# Side-chain swaps in a nanobody against an ArnR1-like protein

The target is an ArnR1-like winged helix-turn-helix domain-containing protein from Candidatus Thorarchaeota.

Target sequence: MDFILQPSVWGILMELKWGDRFERDLIEKIPQEGIAFDEIRDRLLELGLVYRFRGGQNSPYLCLTDKGQLLMDRLIQAQDILDSDDSI

Starting nanobody, numbered sequentially along the chain: QVQLQESGGGLVQAGGSLRLSCAASGYTISDYINGWYRQAPGKEREFVAAIFDGGKTSYADSVKGRFTISRDNAKNTVYLQMNSLKPEDTAVYYCAAQDYRSAEISYWGQGTQVTVSS

The predicted pose of the binder on its target:
Amino acid sequence: MDFILQPSVWGILMELKWGDRFERDLIEKIPQEGIAFDEIRDRLLELGLVYRFRGGQNSPYLCLTDKGQLLMDRLIQAQDILDSDDSI
Amino acid sequence: QVQLQESGGGLVQAGGSLRLSCAASGYTISDYINGWYRQAPGKEREFVAAIFDGGKTSYADSVKGRFTISRDNAKNTVYLQMNSLKPEDTAVYYCAAQDYRSAEISYWGQGTQVTVSS
């Protein structure tokens, strides 16, 4: 859980929630300080939260798995509870 | 021993249809991203279509709306239905399996020729 909540990891997962992203573009969005993108990607692959695909493109995409999508749905619901005074 | 065997290629007139099959052995197709690639003479091999676990699909723009990738996990076989064929679709078609953790193809088929005449 601590890994997922790190700012760079969370930022990548939030990007992926809204669509598949080139790895090149994700690298540009993370802070230079902290965990390197390659380490983040490899750990997300190990957890089964993302998969890689290249197709006909020069750079691979990262995509959320069904597990990754479900995890993000749950974490966003939890965050909404924390941010609201009148949540049930 | 891993083997991927394509079939269903041949000569067809423009506007026609073909269905390619890729029978896999030595691995389970549902553990991989299954795809089709093609290579015309003098050109680089290019992506055509992929199918992911859960049934999500991806297509090259040049074939979108005309080609359909599918699979039958019980037969361990991947298919490519090619409709409205054009001479530009002439190529050797390869099936491929890609590990979900890699950007590289794990296994390639031998290829089947598709020739579309005008």

All structures and outcomes described here come from computation, and none reflects a measured affinity.

## I33D

The first variant puts aspartate in place of Ile33, a binder CDR1 residue that rests against target Tyr51 and Phe53. The result is a predicted loss, so the starting design remains the running best. The variant cannot be placed reliably on the target, probably because a charge is costly to bury against two aromatic rings.

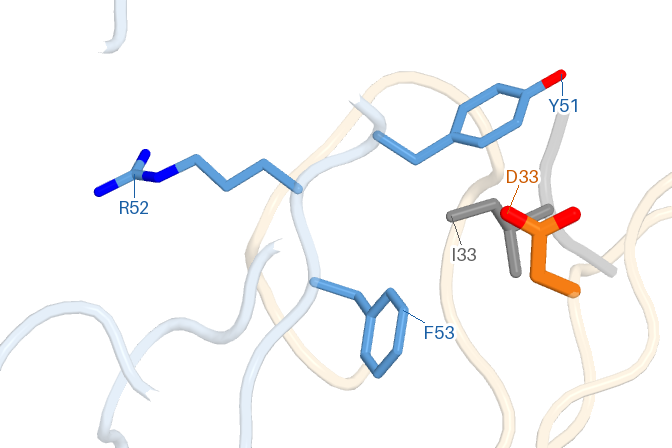
I33D beside target Tyr51, Arg52 and Phe53, with the old side chain gray, the new one orange and target residues blue. Here and below, any dashes link polar atoms that lie close in one sampled model; some don't hold up in repeat predictions, and the text doesn't count them.

## Y100N

In CDR3, binder Tyr100 lies against target Tyr51 and shares a backbone hydrogen bond with Arg52. Swapping it for asparagine brings a predicted loss. The binding arrangement becomes uncertain: asparagine could make the same backbone bond, but may be too short to cover Tyr51.

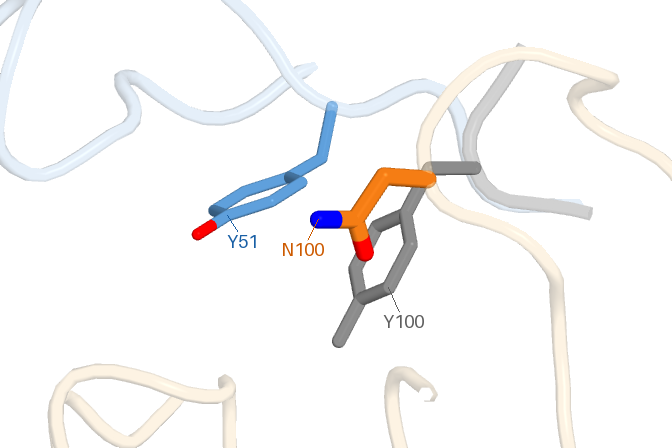
Y100N next to target Tyr51.

## A103L

Leucine replaces binder Ala103, which contacts target Arg52. The prediction is essentially unchanged, and alanine stays. Leu103 touches target Arg52, Phe53 and Pro60, and its backbone hydrogen-bonds to Arg54. Binder Tyr37, Phe52 and Asp53 also gain contacts, but Ile33 parts from target Phe53 and Lys56 loses its salt bridge to target Asp20. These changes plausibly cancel out.

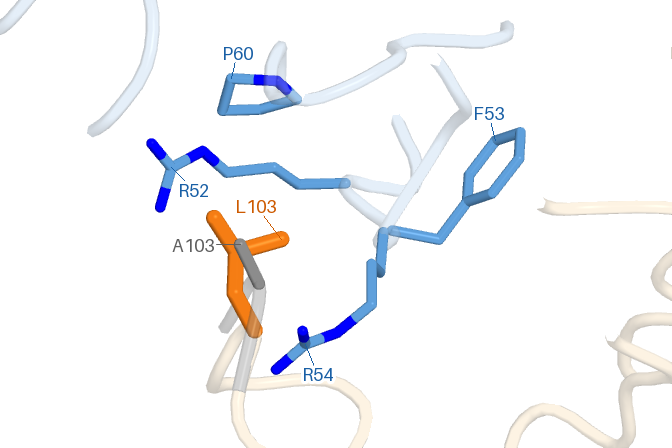
A103L among target Arg52, Phe53, Arg54 and Pro60.

## A50W

Binder Ala50, whose methyl group meets target Phe53 from CDR2, becomes tryptophan. A predicted loss follows. No dependable complex emerges, suggesting that the bulky indole takes up space that Phe53 needs.

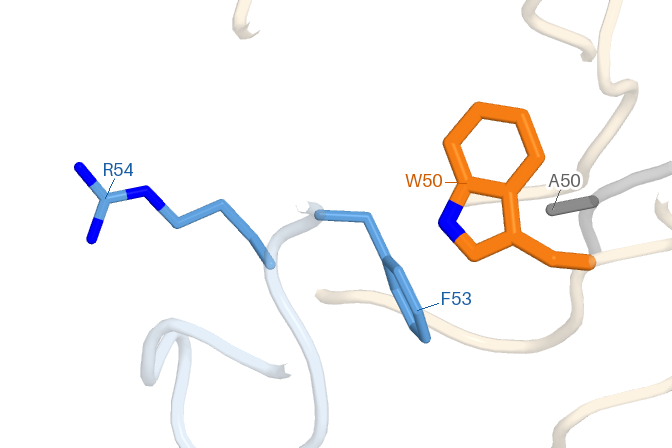
A50W with target Phe53 and Arg54.

## K56Q

Binder Lys56 in CDR2 forms a salt bridge with target Asp20. Glutamine here gives a predicted loss and leaves the binder's placement unresolved. Because glutamine is polar but neutral, the missing charge pair is the likely cause.

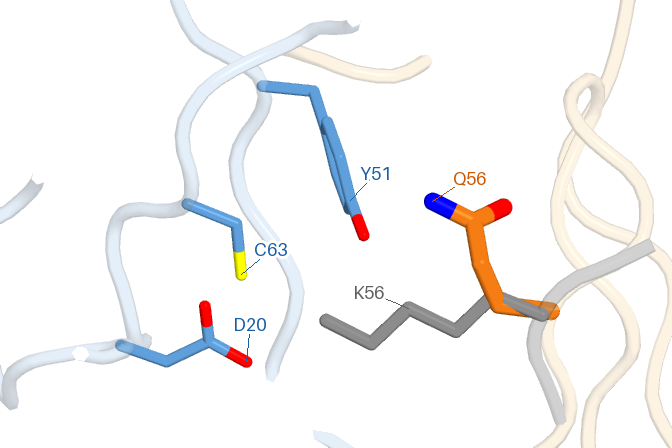
K56Q laid onto the earlier design's pose, near target Asp20, Tyr51 and Cys63.

## I33R

Arginine takes the place of binder Ile33 against target Tyr51 and Phe53. This is a predicted loss, with no well-defined complex. Both charges have now fared poorly here, which points to a preference for a nonpolar side chain.

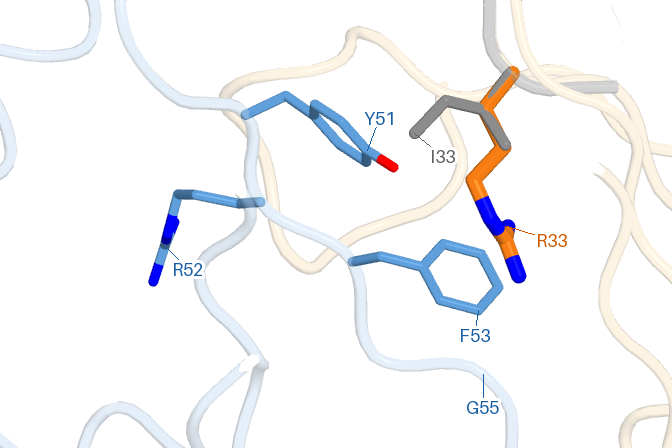
I33R superimposed on the earlier design's pose, with target Tyr51, Arg52, Phe53 and Gly55.

## R101H

Binder Arg101, the CDR3 salt-bridge partner of target Glu46, is swapped for histidine. The variant is predicted to be about level with the running best and is not adopted. His101 contacts target Leu45 and hydrogen-bonds through its backbone to Arg52, which may compensate for the lost bridge.

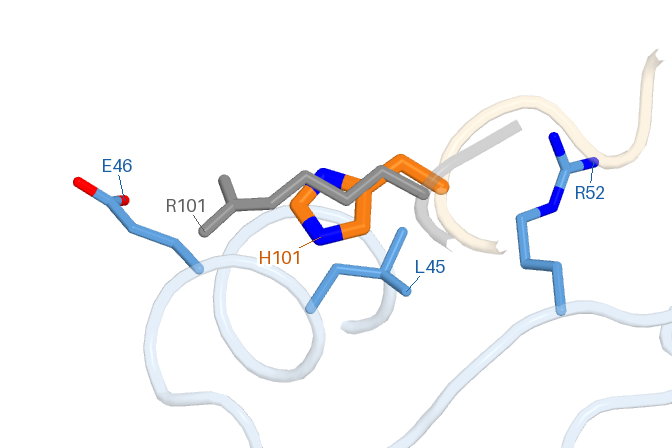
R101H near target Leu45, Glu46 and Arg52.

## S102L

Binder Ser102 only grazes target Arg52. Replacing it with leucine produces a predicted loss. The variant has no trustworthy bound position, perhaps because this part of CDR3 cannot accommodate a larger, nonpolar group.

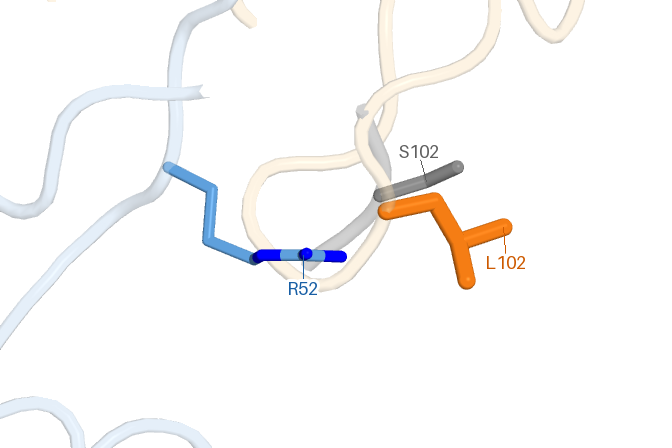
S102L alongside target Arg52.

## E104D

Aspartate shortens binder Glu104, which has no consistent target partner in the running best. Neither a gain nor a loss is predicted, and glutamate is retained. Asp104 also lacks a lasting contact, so keeping the charge while trimming the reach seems to matter little.

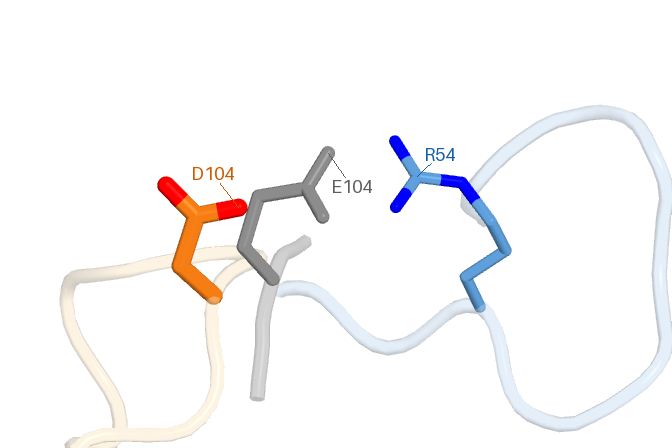
E104D shown with target Arg54.

## F52Q

In CDR2, binder Phe52 sits against target Tyr51 and Phe53. Its exchange for glutamine registers as a predicted loss. The complex is no longer clearly defined, and a polar amide is probably a poor partner for these rings.

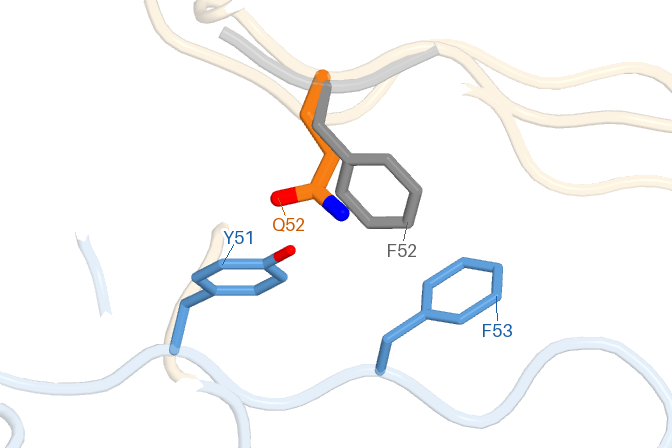
F52Q overlaid on the earlier design's pose, beside target Tyr51 and Phe53.

## F52L

Leucine is next to replace binder Phe52 against target Tyr51 and Phe53. The predicted gain is large, and this variant becomes the running best. Leu52 keeps both contacts. Binder Asp53 now touches target Tyr51 and hydrogen-bonds to the backbone of target Asp66, while binder Ser58 reaches target Phe53. A smaller side chain that remains hydrophobic may let the rest of CDR2 settle closer to the target.

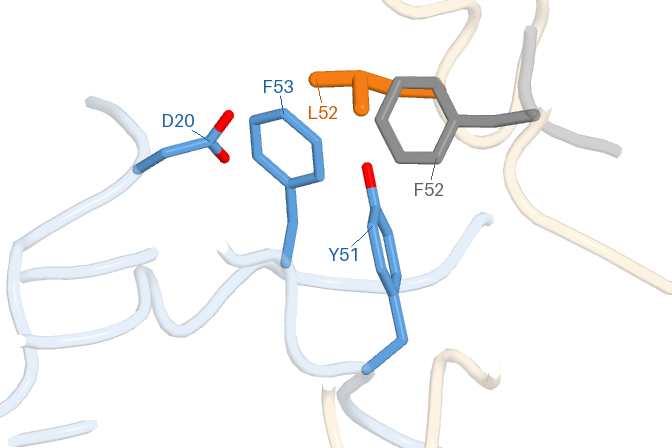
F52L with target Asp20, Tyr51 and Phe53.

## S102V

In the F52L design, the backbone of binder Ser102 hydrogen-bonds to target Arg52. Valine at this position leads to a predicted loss. Val102 merely brushes Arg52, and binder Gln98 loses its hydrogen bond to the backbone of target Arg54. As with leucine, added nonpolar bulk may push CDR3 out of alignment.

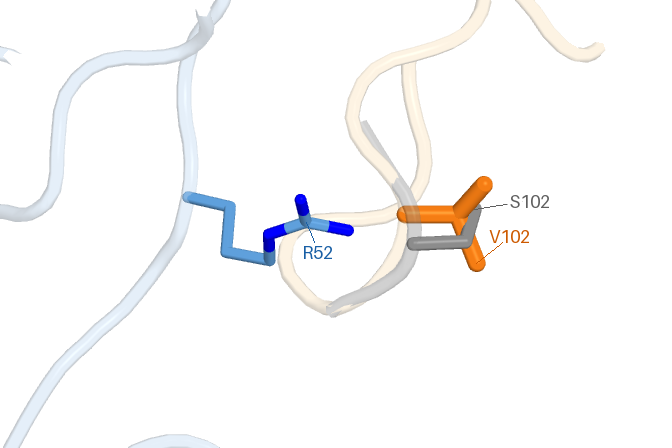
S102V next to target Arg52.

## E104W

With Leu52 in place, binder Glu104 forms a salt bridge to target Arg54. Swapping it for tryptophan causes a large predicted loss, and the binder finds no reliable orientation. Lost charge and added bulk could each contribute. The tolerated aspartate involved neither, although it was tried before this bridge appeared.

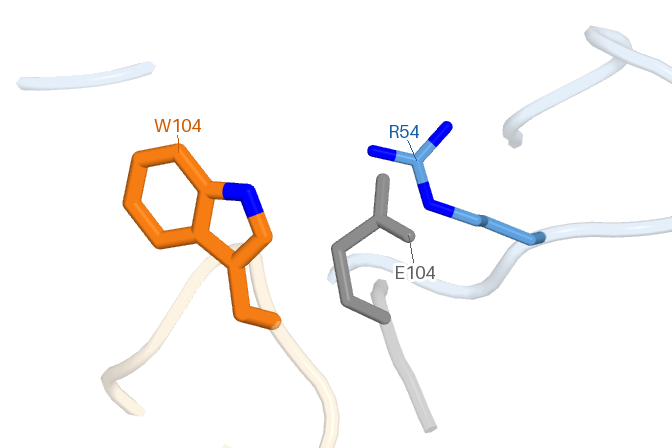
E104W beside target Arg54.

## A50V

Valine adds two methyl groups to binder Ala50, where it meets target Phe53. The outcome is a large predicted loss, without a settled binding geometry. Taken with the tryptophan variant, this suggests that there is little room here for anything beyond alanine.

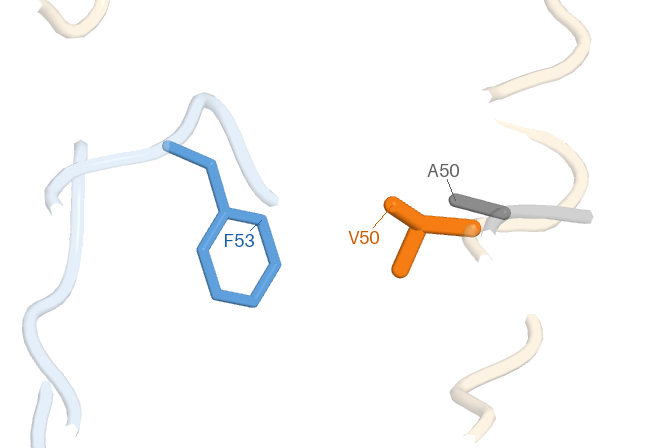
A50V near target Phe53.

## I33W

Binder Ile33, still in contact with target Tyr51 and Phe53, becomes tryptophan. A large loss is predicted, and the bound arrangement is uncertain. Hydrophobicity alone thus appears insufficient: the position probably needs a side chain that is compact as well as uncharged.

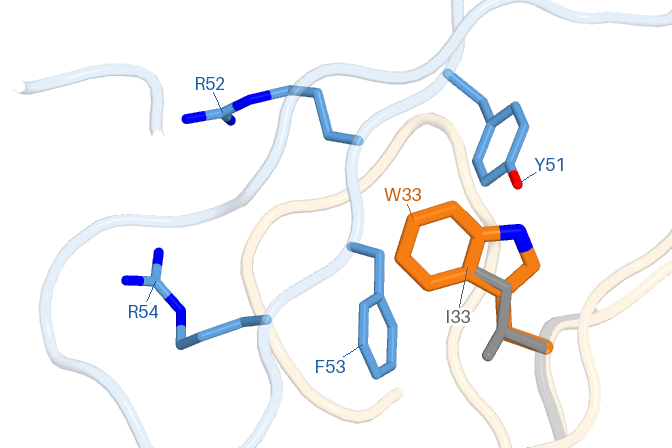
I33W placed on the earlier design's pose, with target Tyr51, Arg52, Phe53 and Arg54.

## R101D

In the running best, binder Arg101 leans on target Leu45. Reversing its charge with aspartate yields a large predicted loss. Asp101 still touches Leu45, but the hydrogen bond from binder Gln98 moves from the backbone of target Arg54 to that of Arg52. Binder Ser102 loses its bond to target Arg52, and binder Ser58 leaves target Phe53. Since histidine was tolerated, repulsion from nearby target Glu46 is a likelier cause than a strict need for arginine.

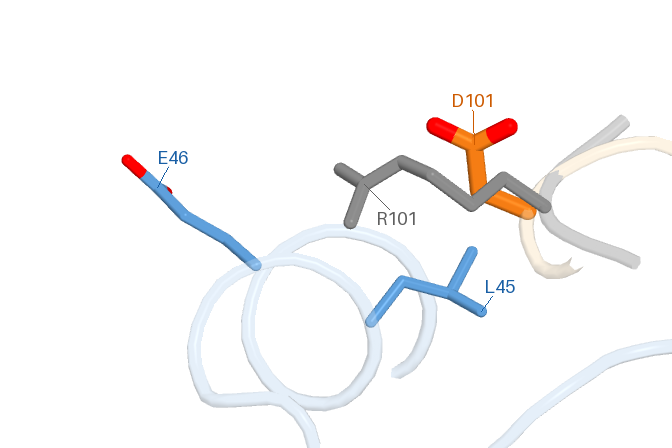
R101D alongside target Leu45 and Glu46.

## S58N

Asparagine replaces binder Ser58, which touches target Phe53 from CDR2. The swap earns a predicted gain, making F52L/S58N the running best. Asn58 meets the same residue, so the contacts do not explain the difference, though the larger side chain may fit the ring more closely.

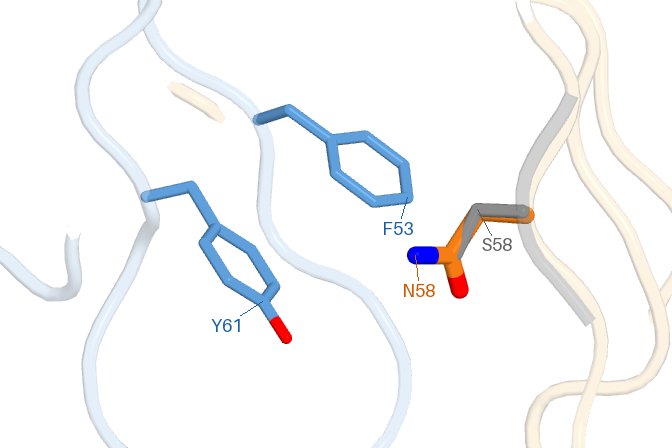
S58N with target Phe53 and Tyr61.

## Y100R

Binder Tyr100, which lies along target Tyr51 and pairs its backbone with that of target Arg52, is swapped for arginine. A predicted gain results, and the swap joins the running best. Arg100 preserves both interactions, its long side chain presumably covering Tyr51 in a way that asparagine could not. No new contact accounts for its advantage over tyrosine.

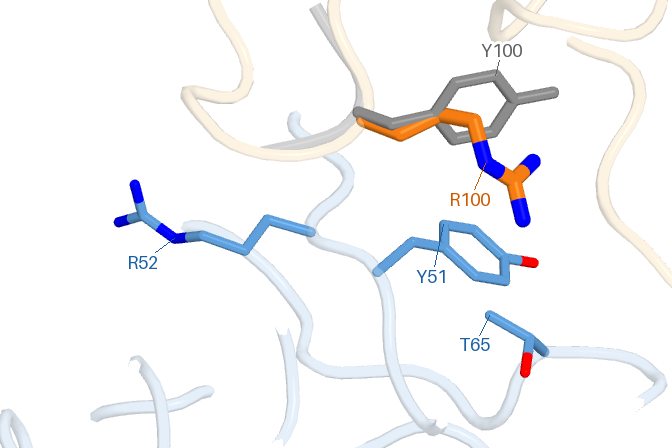
Y100R among target Tyr51, Arg52 and Thr65.

## F52L/S58N/Y100R

The best design overall carries F52L/S58N/Y100R. It shows a large predicted gain over the start, and its interface is modelled with confidence.

Final sequence: QVQLQESGGGLVQAGGSLRLSCAASGYTISDYINGWYRQAPGKEREFVAAILDGGKTNYADSVKGRFTISRDNAKNTVYLQMNSLKPEDTAVYYCAAQDRRSAEISYWGQGTQVTVSS

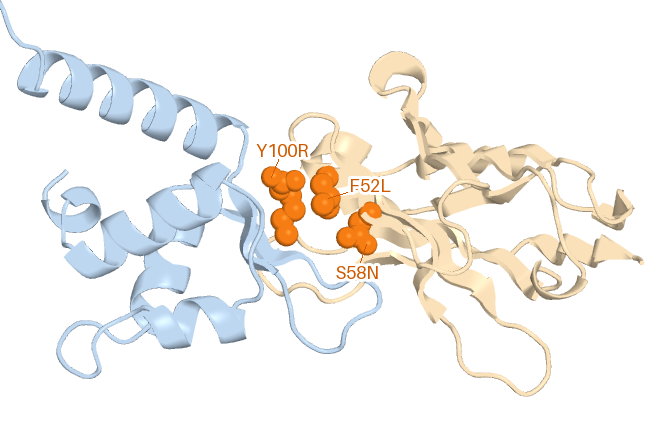
The whole final complex, with the target pale blue, the binder pale orange and side chains that differ from the start as orange spheres.

The predictions favor a binder that fits closely around target Tyr51 and Phe53. Compact nonpolar side chains do this best: isoleucine at binder position 33, alanine at 50 and leucine at 52. Binder Asn58, Gln98 and framework Phe47 also surround target Phe53, while position 100 appears to need a long side chain against target Tyr51, with arginine preferred among those tried.

Around this core, the predictions favor a positive charge at binder position 56, facing target Asp20, and an acidic residue at 104, near target Arg54. They also favor keeping the small serine at 102, within a CDR3 whose backbone at positions 100 to 102 hydrogen-bonds to target Arg52. Binder positions 101 and 103 allow some latitude, accepting histidine and leucine respectively in the starting design.

The swaps to avoid, on these predictions, are those that bring charge or great bulk to binder position 33, enlarge 50, make 52 polar, neutralize 56, shorten 100 to asparagine, make 101 acidic, or add hydrophobic bulk at 102 or 104.